Researcher: The target is a bacterial AbrB/MazE/SpoVT family DNA-binding domain-containing protein, with this sequence: MAPARRPAAKGPSATDRPAGLADPALTGLGLAAGDRVRFRRRDTERWKEATVARREADGSLSVRDARGGLRAIPIDAVEVRVVGPRGGITWESLTERAARTEQMRLI

The starting design is an 85-residue minibinder: SKLKKRKFYEYILFLQVDRELFRKNAREILRALYRILEKSGIEANIEASPGSEDYTILRVELNRKLSKSVKKRLKREVRKIVAKQ

Structure prediction before any mutation:
Amino acid sequence: MAPARRPAAKGPSATDRPAGLADPALTGLGLAAGDRVRFRRRDTERWKEATVARREADGSLSVRDARGGLRAIPIDAVEVRVVGPRGGITWESLTERAARTEQMRLI
Amino acid sequence: SKLKKRKFYEYILFLQVDRELFRKNAREILRALYRILEKSGIEANIEASPGSEDYTILRVELNRKLSKSVKKRLKREVRKIVAKQ
Repeated sequence: MAPARRPAAKGPSATDRPAGLADPALTGLGLAAGDRVRFRRRDTERWKEATVARREADGSLSVRDARGGLRAIPIDAVEVRVVGPRGGITWESLTERAARTEQMRLI
Repeated sequence: SKLKKRKFYEYILFLQVDRELFRKNAREILRALYRILEKSGIEANIEASPGSEDYTILRVELNRKLSKSVKKRLKREVRKIVAKQ
């Protein structure tokens, strides 16, 4: 008989990224590895969806495309998927998210 | 009738916390963070996630940007909590 597993306080992310190491270069943009994003290099192109992999040394965002390949995209070409409390999806400019994101060492 | 209801928590603050100190003091640290933010008139949601081998990351979603004085208070109060062990 299994114990009551837990009334874990609501809101914990059961989606903790496995083996995910926090990357300050990503958290400074308001991102984590595995986050869903979309990108296009020119305004005339269709959006392509991807997941965040890491931040490159030159400041670009490395994303994993639908084929599993890594692509380095300038952050001004990226939008982040935002899911509202009711499941509605919108897309937010990464540069605007980054402008509203800070990070610091607490201890 | 305000415009941007959907951006209620527009600001994000990522706090790096020593992994072992957070493991030992998690509830007290989170309580202190919420308390300070609430007293400063700031609405917040805080989620902890595994970070690196050395740090836990606290993702703090906020309805307004923190001032430098509030940031200093957060650091000071957490330092007090961990020092008492």

How does it sit on the target?

Modeller: All structures and outcomes here are computed predictions, with no binding measured. The binder's first strand pairs with the target's C-terminal stretch: I12, F14, Q16 and D18 make backbone hydrogen bonds along target R100 to I107. Binder L15, V17 and side chains from both helices gather around the hydrophobic target residues M104, L106 and I107, while binder K71 forms a salt bridge with target E102. This design is our baseline until a trial improves on it.

Researcher: Is Y11F/L58V in the binder expected to enhance or reduce affinity?

Modeller: It is expected to do neither. Binder Y11 rests against target R100, which phenylalanine only grazes, and shortening L58 removes a faint contact with target L106. Neither contact seems essential here, and the mutations are not kept.

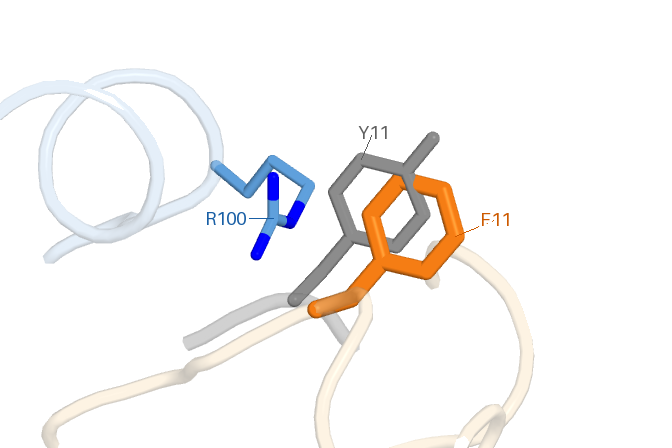
Y11F beside target R100, with the old side chain gray, the new one orange and target residues blue. Each close-up shows one of several predicted models, with close polar atoms joined by dashes; the text follows the consensus of the predictions, so the two can differ.

Researcher: After the Q16E mutation, does binding go down?

Modeller: No, it is predicted to stay level. Glutamate trades glutamine's packing against target R105 for a hydrogen bond to target Q103. The backbone bonds to target M104 and L106 survive, which may be why the new charge is tolerated. The baseline stands.

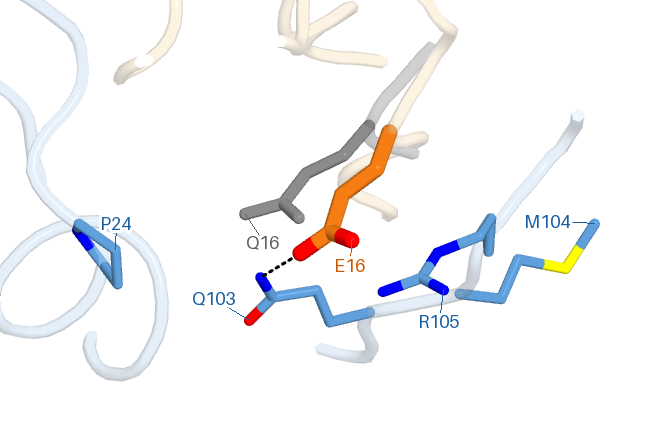
Q16E with target P24, Q103, M104 and R105.

Researcher: Is Y11W/K71S worth making?

Modeller: Not for binding, as no change is expected. Tryptophan lies against target R100 as tyrosine does. Serine still meets target M104 but loses lysine's salt bridge to target E102, suggesting that this charge pair is dispensable. Neither mutation is kept.

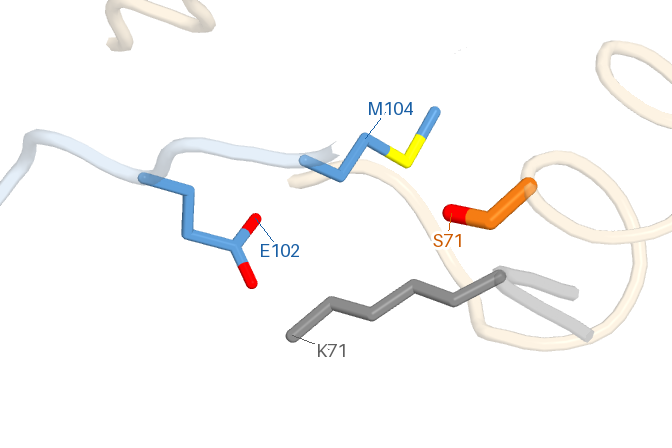
K71S with target E102 and M104.

Researcher: Is it true that Y55F/L74F would leave binding unaffected?

Modeller: Yes, predicted binding is essentially unaffected. Without the hydroxyl, binder F55 loses a hydrogen bond to target R105, though its ring still packs there. Binder F74 gives up leucine's contact with target M104 and just brushes L106. Binder L13 now reaches target M104, perhaps compensating. The starting design remains the baseline.

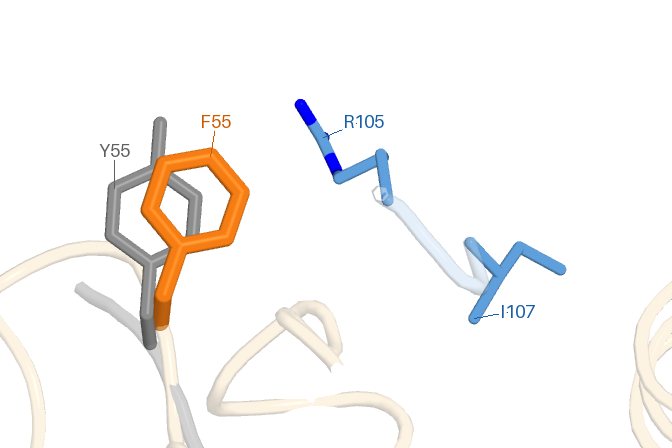
Y55F with target R105 and I107.

Researcher: True or false: compared with the baseline, Y9P/S49Y changes binding very little.

Modeller: False; predicted binding improves. Neither original residue has a lasting target contact. Now the backbone of binder P9 hydrogen-bonds to target R100, and binder Y49 reaches target A32. Salt bridges also appear from binder K7 to target E92 and from binder R59 to target D35. Proline may steady its loop while the aromatic ring widens the interface, but their contributions cannot be separated. Both enter the baseline.

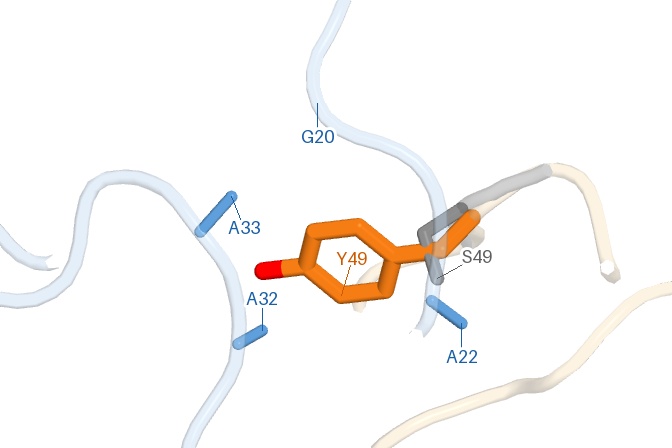
S49Y with target G20, A22, A32 and A33, the old binder laid onto the new pose.

Researcher: Is L33F/Y49F an upgrade?

Modeller: Yes, a large predicted upgrade. Both positions keep their partners, binder 33 against target L106 and binder 49 against target A32. Elsewhere, binder P9 gains packing with target V82 and binder I12 with target R100 and T101, although binder K7 loses its salt bridge. Phenylalanine plausibly suits both nonpolar partners, adding bulk at 33 and shedding a hydroxyl at 49, but the contacts do not readily explain so large a gain. Both mutations are carried forward.

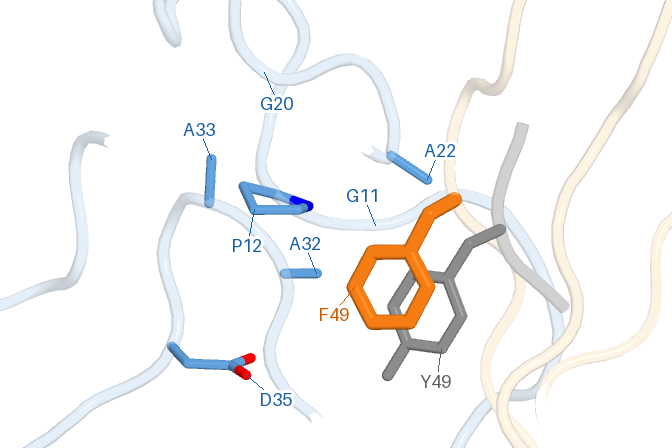
Y49F with nearby target residues including G20, A22, A32 and D35.

Researcher: Should we expect Y11T/E47I to enhance affinity or reduce it?

Modeller: It is expected to reduce it sharply. In this baseline, binder Y11 both packs against target E102 and hydrogen-bonds to it, whereas the shorter threonine scarcely reaches target R100 or E102. Binder 47 has no stable contact before or after. Losing the tyrosine is the more visible explanation, but an effect of I47 on the binder's own sheet cannot be excluded. Both are dropped.

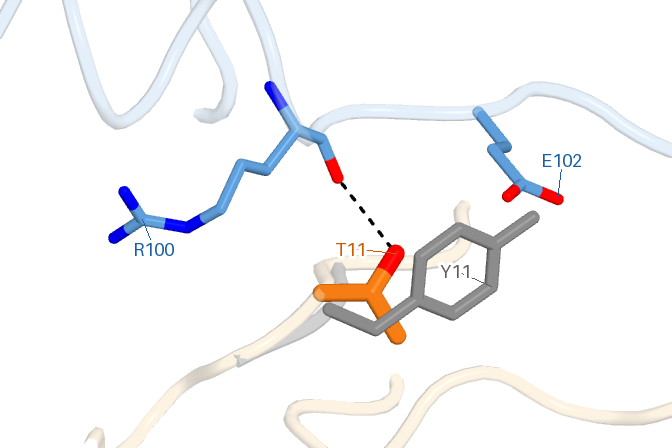
Y11T with target R100 and E102.

Researcher: Does binding fall after E43G/G51D?

Modeller: Yes, it is predicted to fall a long way. Glycine at binder 43 removes the packing against target P85, while aspartate at 51 exchanges glancing contacts with target L21 and A22 for one with D23. The binder shifts, and its E10 loses a hydrogen bond to target R100. Altered flexibility in either loop could contribute, as could bringing two aspartates together. The baseline is unchanged.

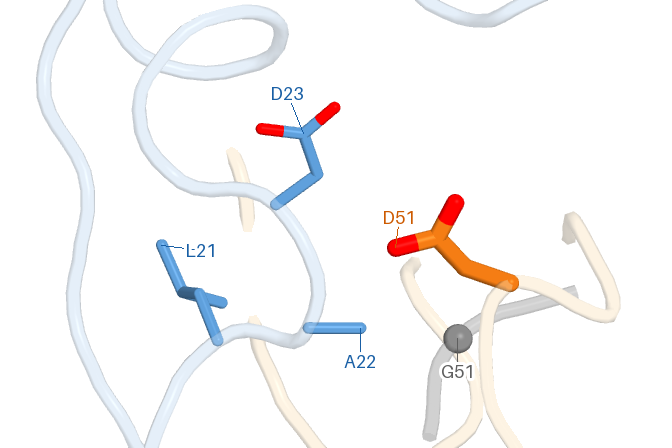
G51D with target L21, A22 and D23.

Researcher: What about F33L/E61D for the binder? Worth it?

Modeller: Probably not; binding is predicted to drop steeply. Leucine at binder 33 still contacts target L106, but aspartate at 61, one carbon shorter than glutamate, loses the salt bridge to target R97. The pose moves, and binder F8 and P9 lose packing around target V82, G84 and P85. This fits a preference for phenylalanine at 33, though the broken bridge could also be responsible. F33 and E61 stay.

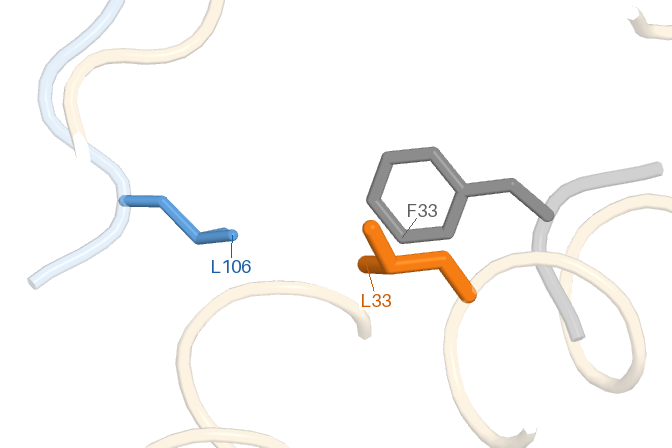
F33L beside target L106.

Researcher: Would Y55D leave binding unaffected?

Modeller: No, binding is predicted to rise. Binder Y55 packs against target R105 and hydrogen-bonds to it, yet aspartate holds no steady contact, so the local picture does not explain the gain. Elsewhere, binder K7 forms a salt bridge with target E96, binder F49 reaches target A22, and binder P50 moves its packing from target L21 to G20. A negative charge may suit the neighbourhood of target R105, or removing the ring may let the partners settle differently. D55 joins the baseline.

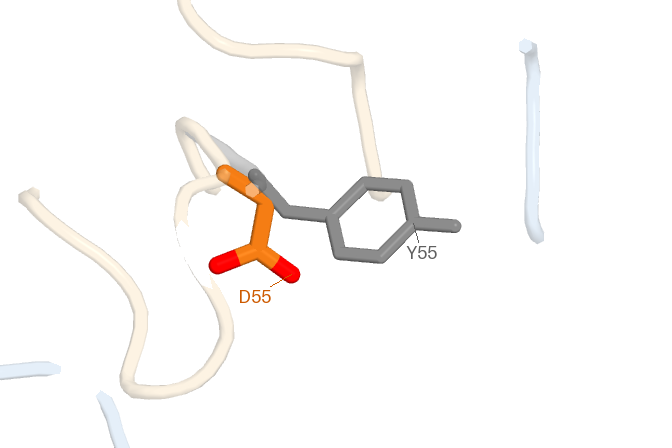
Y55D, the old binder laid onto the new pose, with no target residue close enough to draw.

Researcher: True or false: E43Y/P50L makes little difference to binding.

Modeller: True, as modelled. Binder Y43 keeps the packing against target P85 but cannot form glutamate's salt bridge with R86. Binder L50 lies against target P18 and L21 instead of A19 and G20, preserving the backbone bond to target A22. The retained contacts and replacement packing may be enough to break even. Neither mutation is adopted.

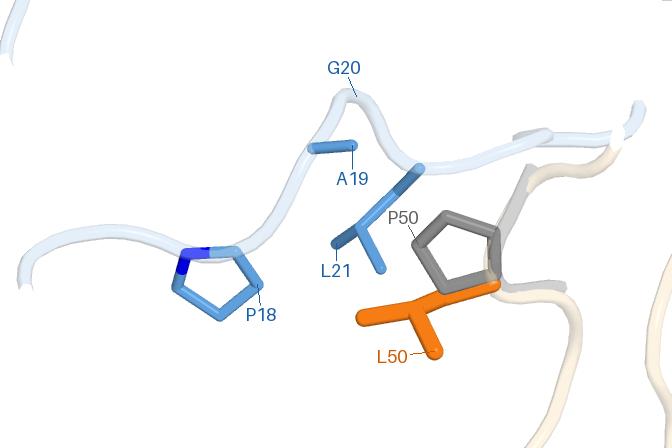
P50L with target P18, A19, G20 and L21.

Researcher: Is R79K an upgrade?

Modeller: No, more of a sidegrade in the predictions. Binder R79, on the second helix, only skims target I107, and lysine has no persistent contact. With the charge preserved, there is probably little to lose at this peripheral position. R79 stays.

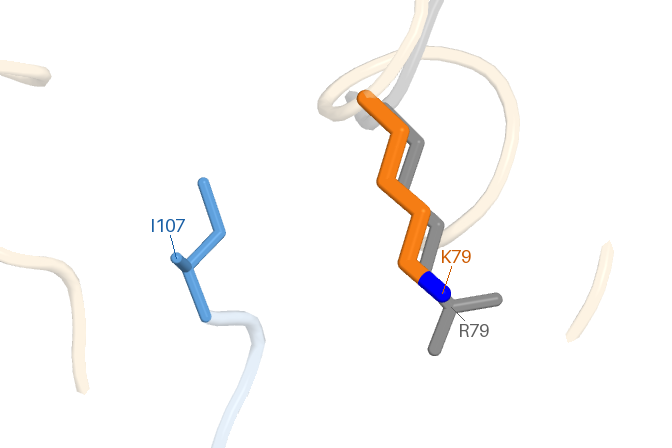
R79K near target I107.

Researcher: Is E47D expected to strengthen or weaken binding?

Modeller: Neither is expected. At this position on the binder's second strand, neither glutamate nor aspartate engages the target consistently. Shortening the side chain while keeping its charge appears harmless, and the baseline holds.

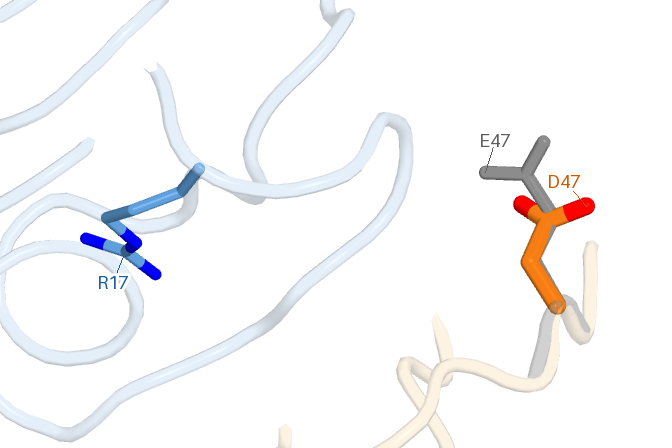
E47D with target R17.

Researcher: After K7G/Q16T, does binding go down?

Modeller: Yes, predicted binding goes down. Glycine removes binder K7's salt bridge to target E96, along with its proximity to the like-charged target R100. Binder T16 keeps the backbone pairing and the packing against target R105, but loses glutamine's hydrogen bond to that arginine. The pose also shifts. Either lost polar contact, or a looser loop, could be the cause. Both mutations are dropped.

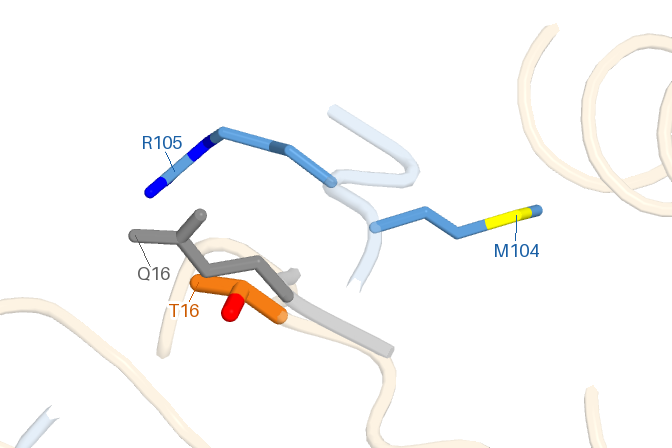
Q16T with target M104 and R105.

Researcher: Would V17L/E53M be worthwhile?

Modeller: Not for binding, which is expected to stay about the same. Leucine at binder 17 meets target L106 as valine does, so either nonpolar side chain seems acceptable. Binder 53, in a loop, has no regular target partner in either form. Binder L21 loses its packing against target I107 at no evident net cost. The baseline remains.

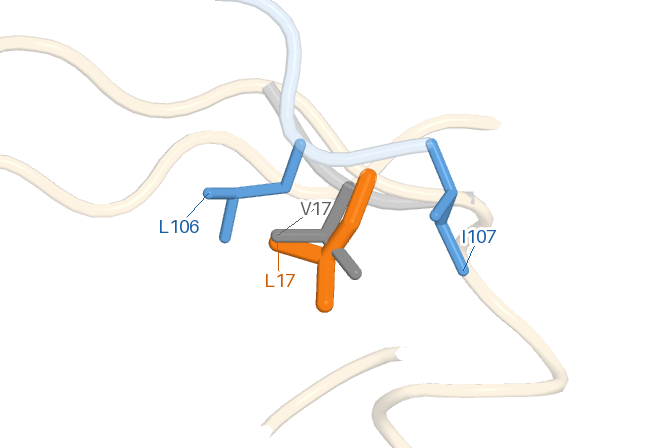
V17L with target L106 and I107.

Researcher: Is it true that binding would be unaffected by P50V/R59D?

Modeller: No, a large drop is predicted. Binder V50 keeps the backbone bond to target A22 but loses proline's packing against A19 and G20. Binder D59 loses arginine's salt bridge to target D35 and its hydrogen bond to the backbone of target G30, and the binder shifts. Reversing the charge near D35 plausibly hurts, despite ending a like-charge encounter with target R97, but valine may share the blame. Neither is kept.

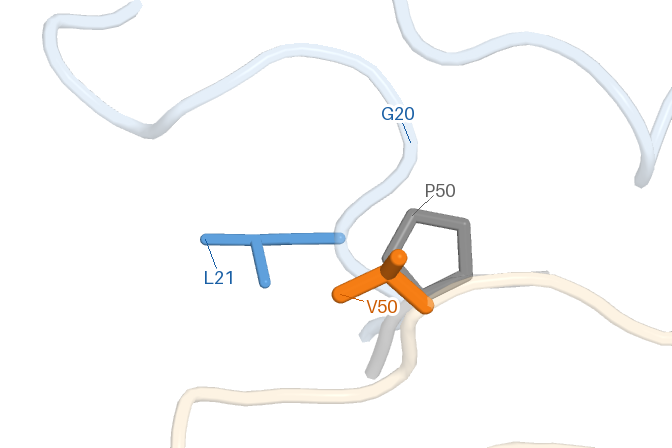
P50V with target G20 and L21, the old binder laid onto the new pose.

Researcher: Is I12Y/E47W an upgrade?

Modeller: No, a large predicted downgrade. Binder Y12 retains the strand pairing and adds hydrogen bonds to target E92 and R97, but loses isoleucine's packing against R100. Binder W47 reaches target G11 and P12, where glutamate has no steady partner. Meanwhile the pose changes, breaking the links from binder K7 to target E96 and binder P9 to target R100. One or both bulky rings may gain contacts at the expense of the wider fit. Both are dropped.

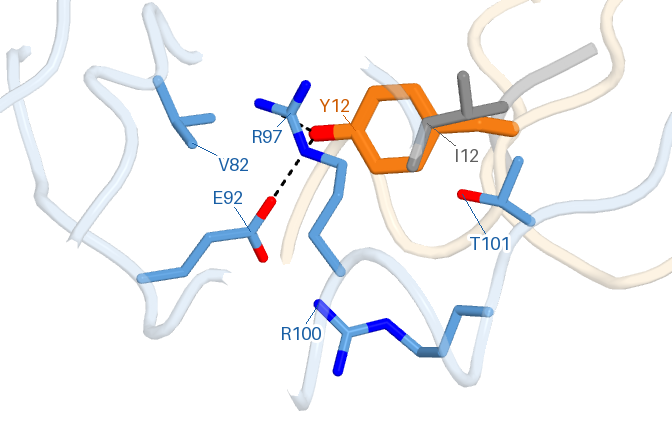
I12Y with target V82, E92, R97, R100 and T101.

Researcher: Which design comes out best overall?

Modeller: The one carrying Y9P/L33F/S49F/Y55D, which is predicted to bind far better than the start and has a confidently modelled interface. Its sequence is: SKLKKRKFPEYILFLQVDRELFRKNAREILRAFYRILEKSGIEANIEAFPGSEDDTILRVELNRKLSKSVKKRLKREVRKIVAKQ

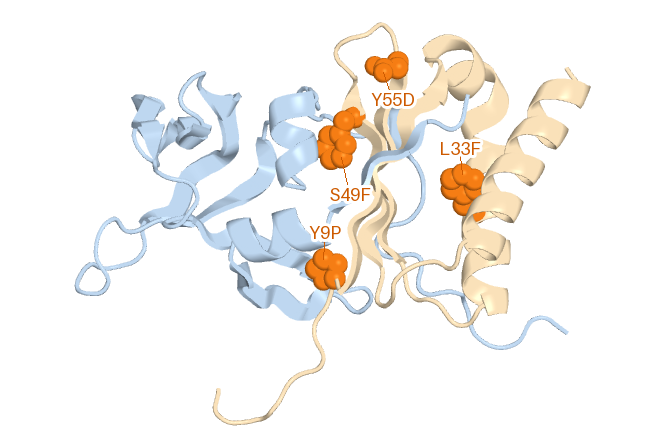
The final complex, with the target pale blue, the binder pale orange and side chains that differ from the start as orange spheres.

Researcher: What does this target want from a binder?

Modeller: The predictions favor a strand paired with target R100 to L106 through binder I12, F14 and Q16, with nonpolar side chains such as binder L15, V17, F33 and V78 covering target M104, L106 and I107. Around that core, they favor proline at binder 9 beside target V82, phenylalanine at 49 against target A22 and A32, and aspartate over tyrosine at 55. Only the gain at 55 is traced to a single mutation.

They also favor keeping an aromatic residue at binder 11, arginine at 59 for target D35, and glutamate's reach at 61 for target R97. The changes to avoid are trimming those side chains, crowding binder 12 and 47 with large rings, and swapping glycine into or out of the binder's loops at 7, 43 and 51, though each warning rests on paired mutations. Extra contacts alone do not ensure better predicted binding, and every trial that displaces the pose fares worse.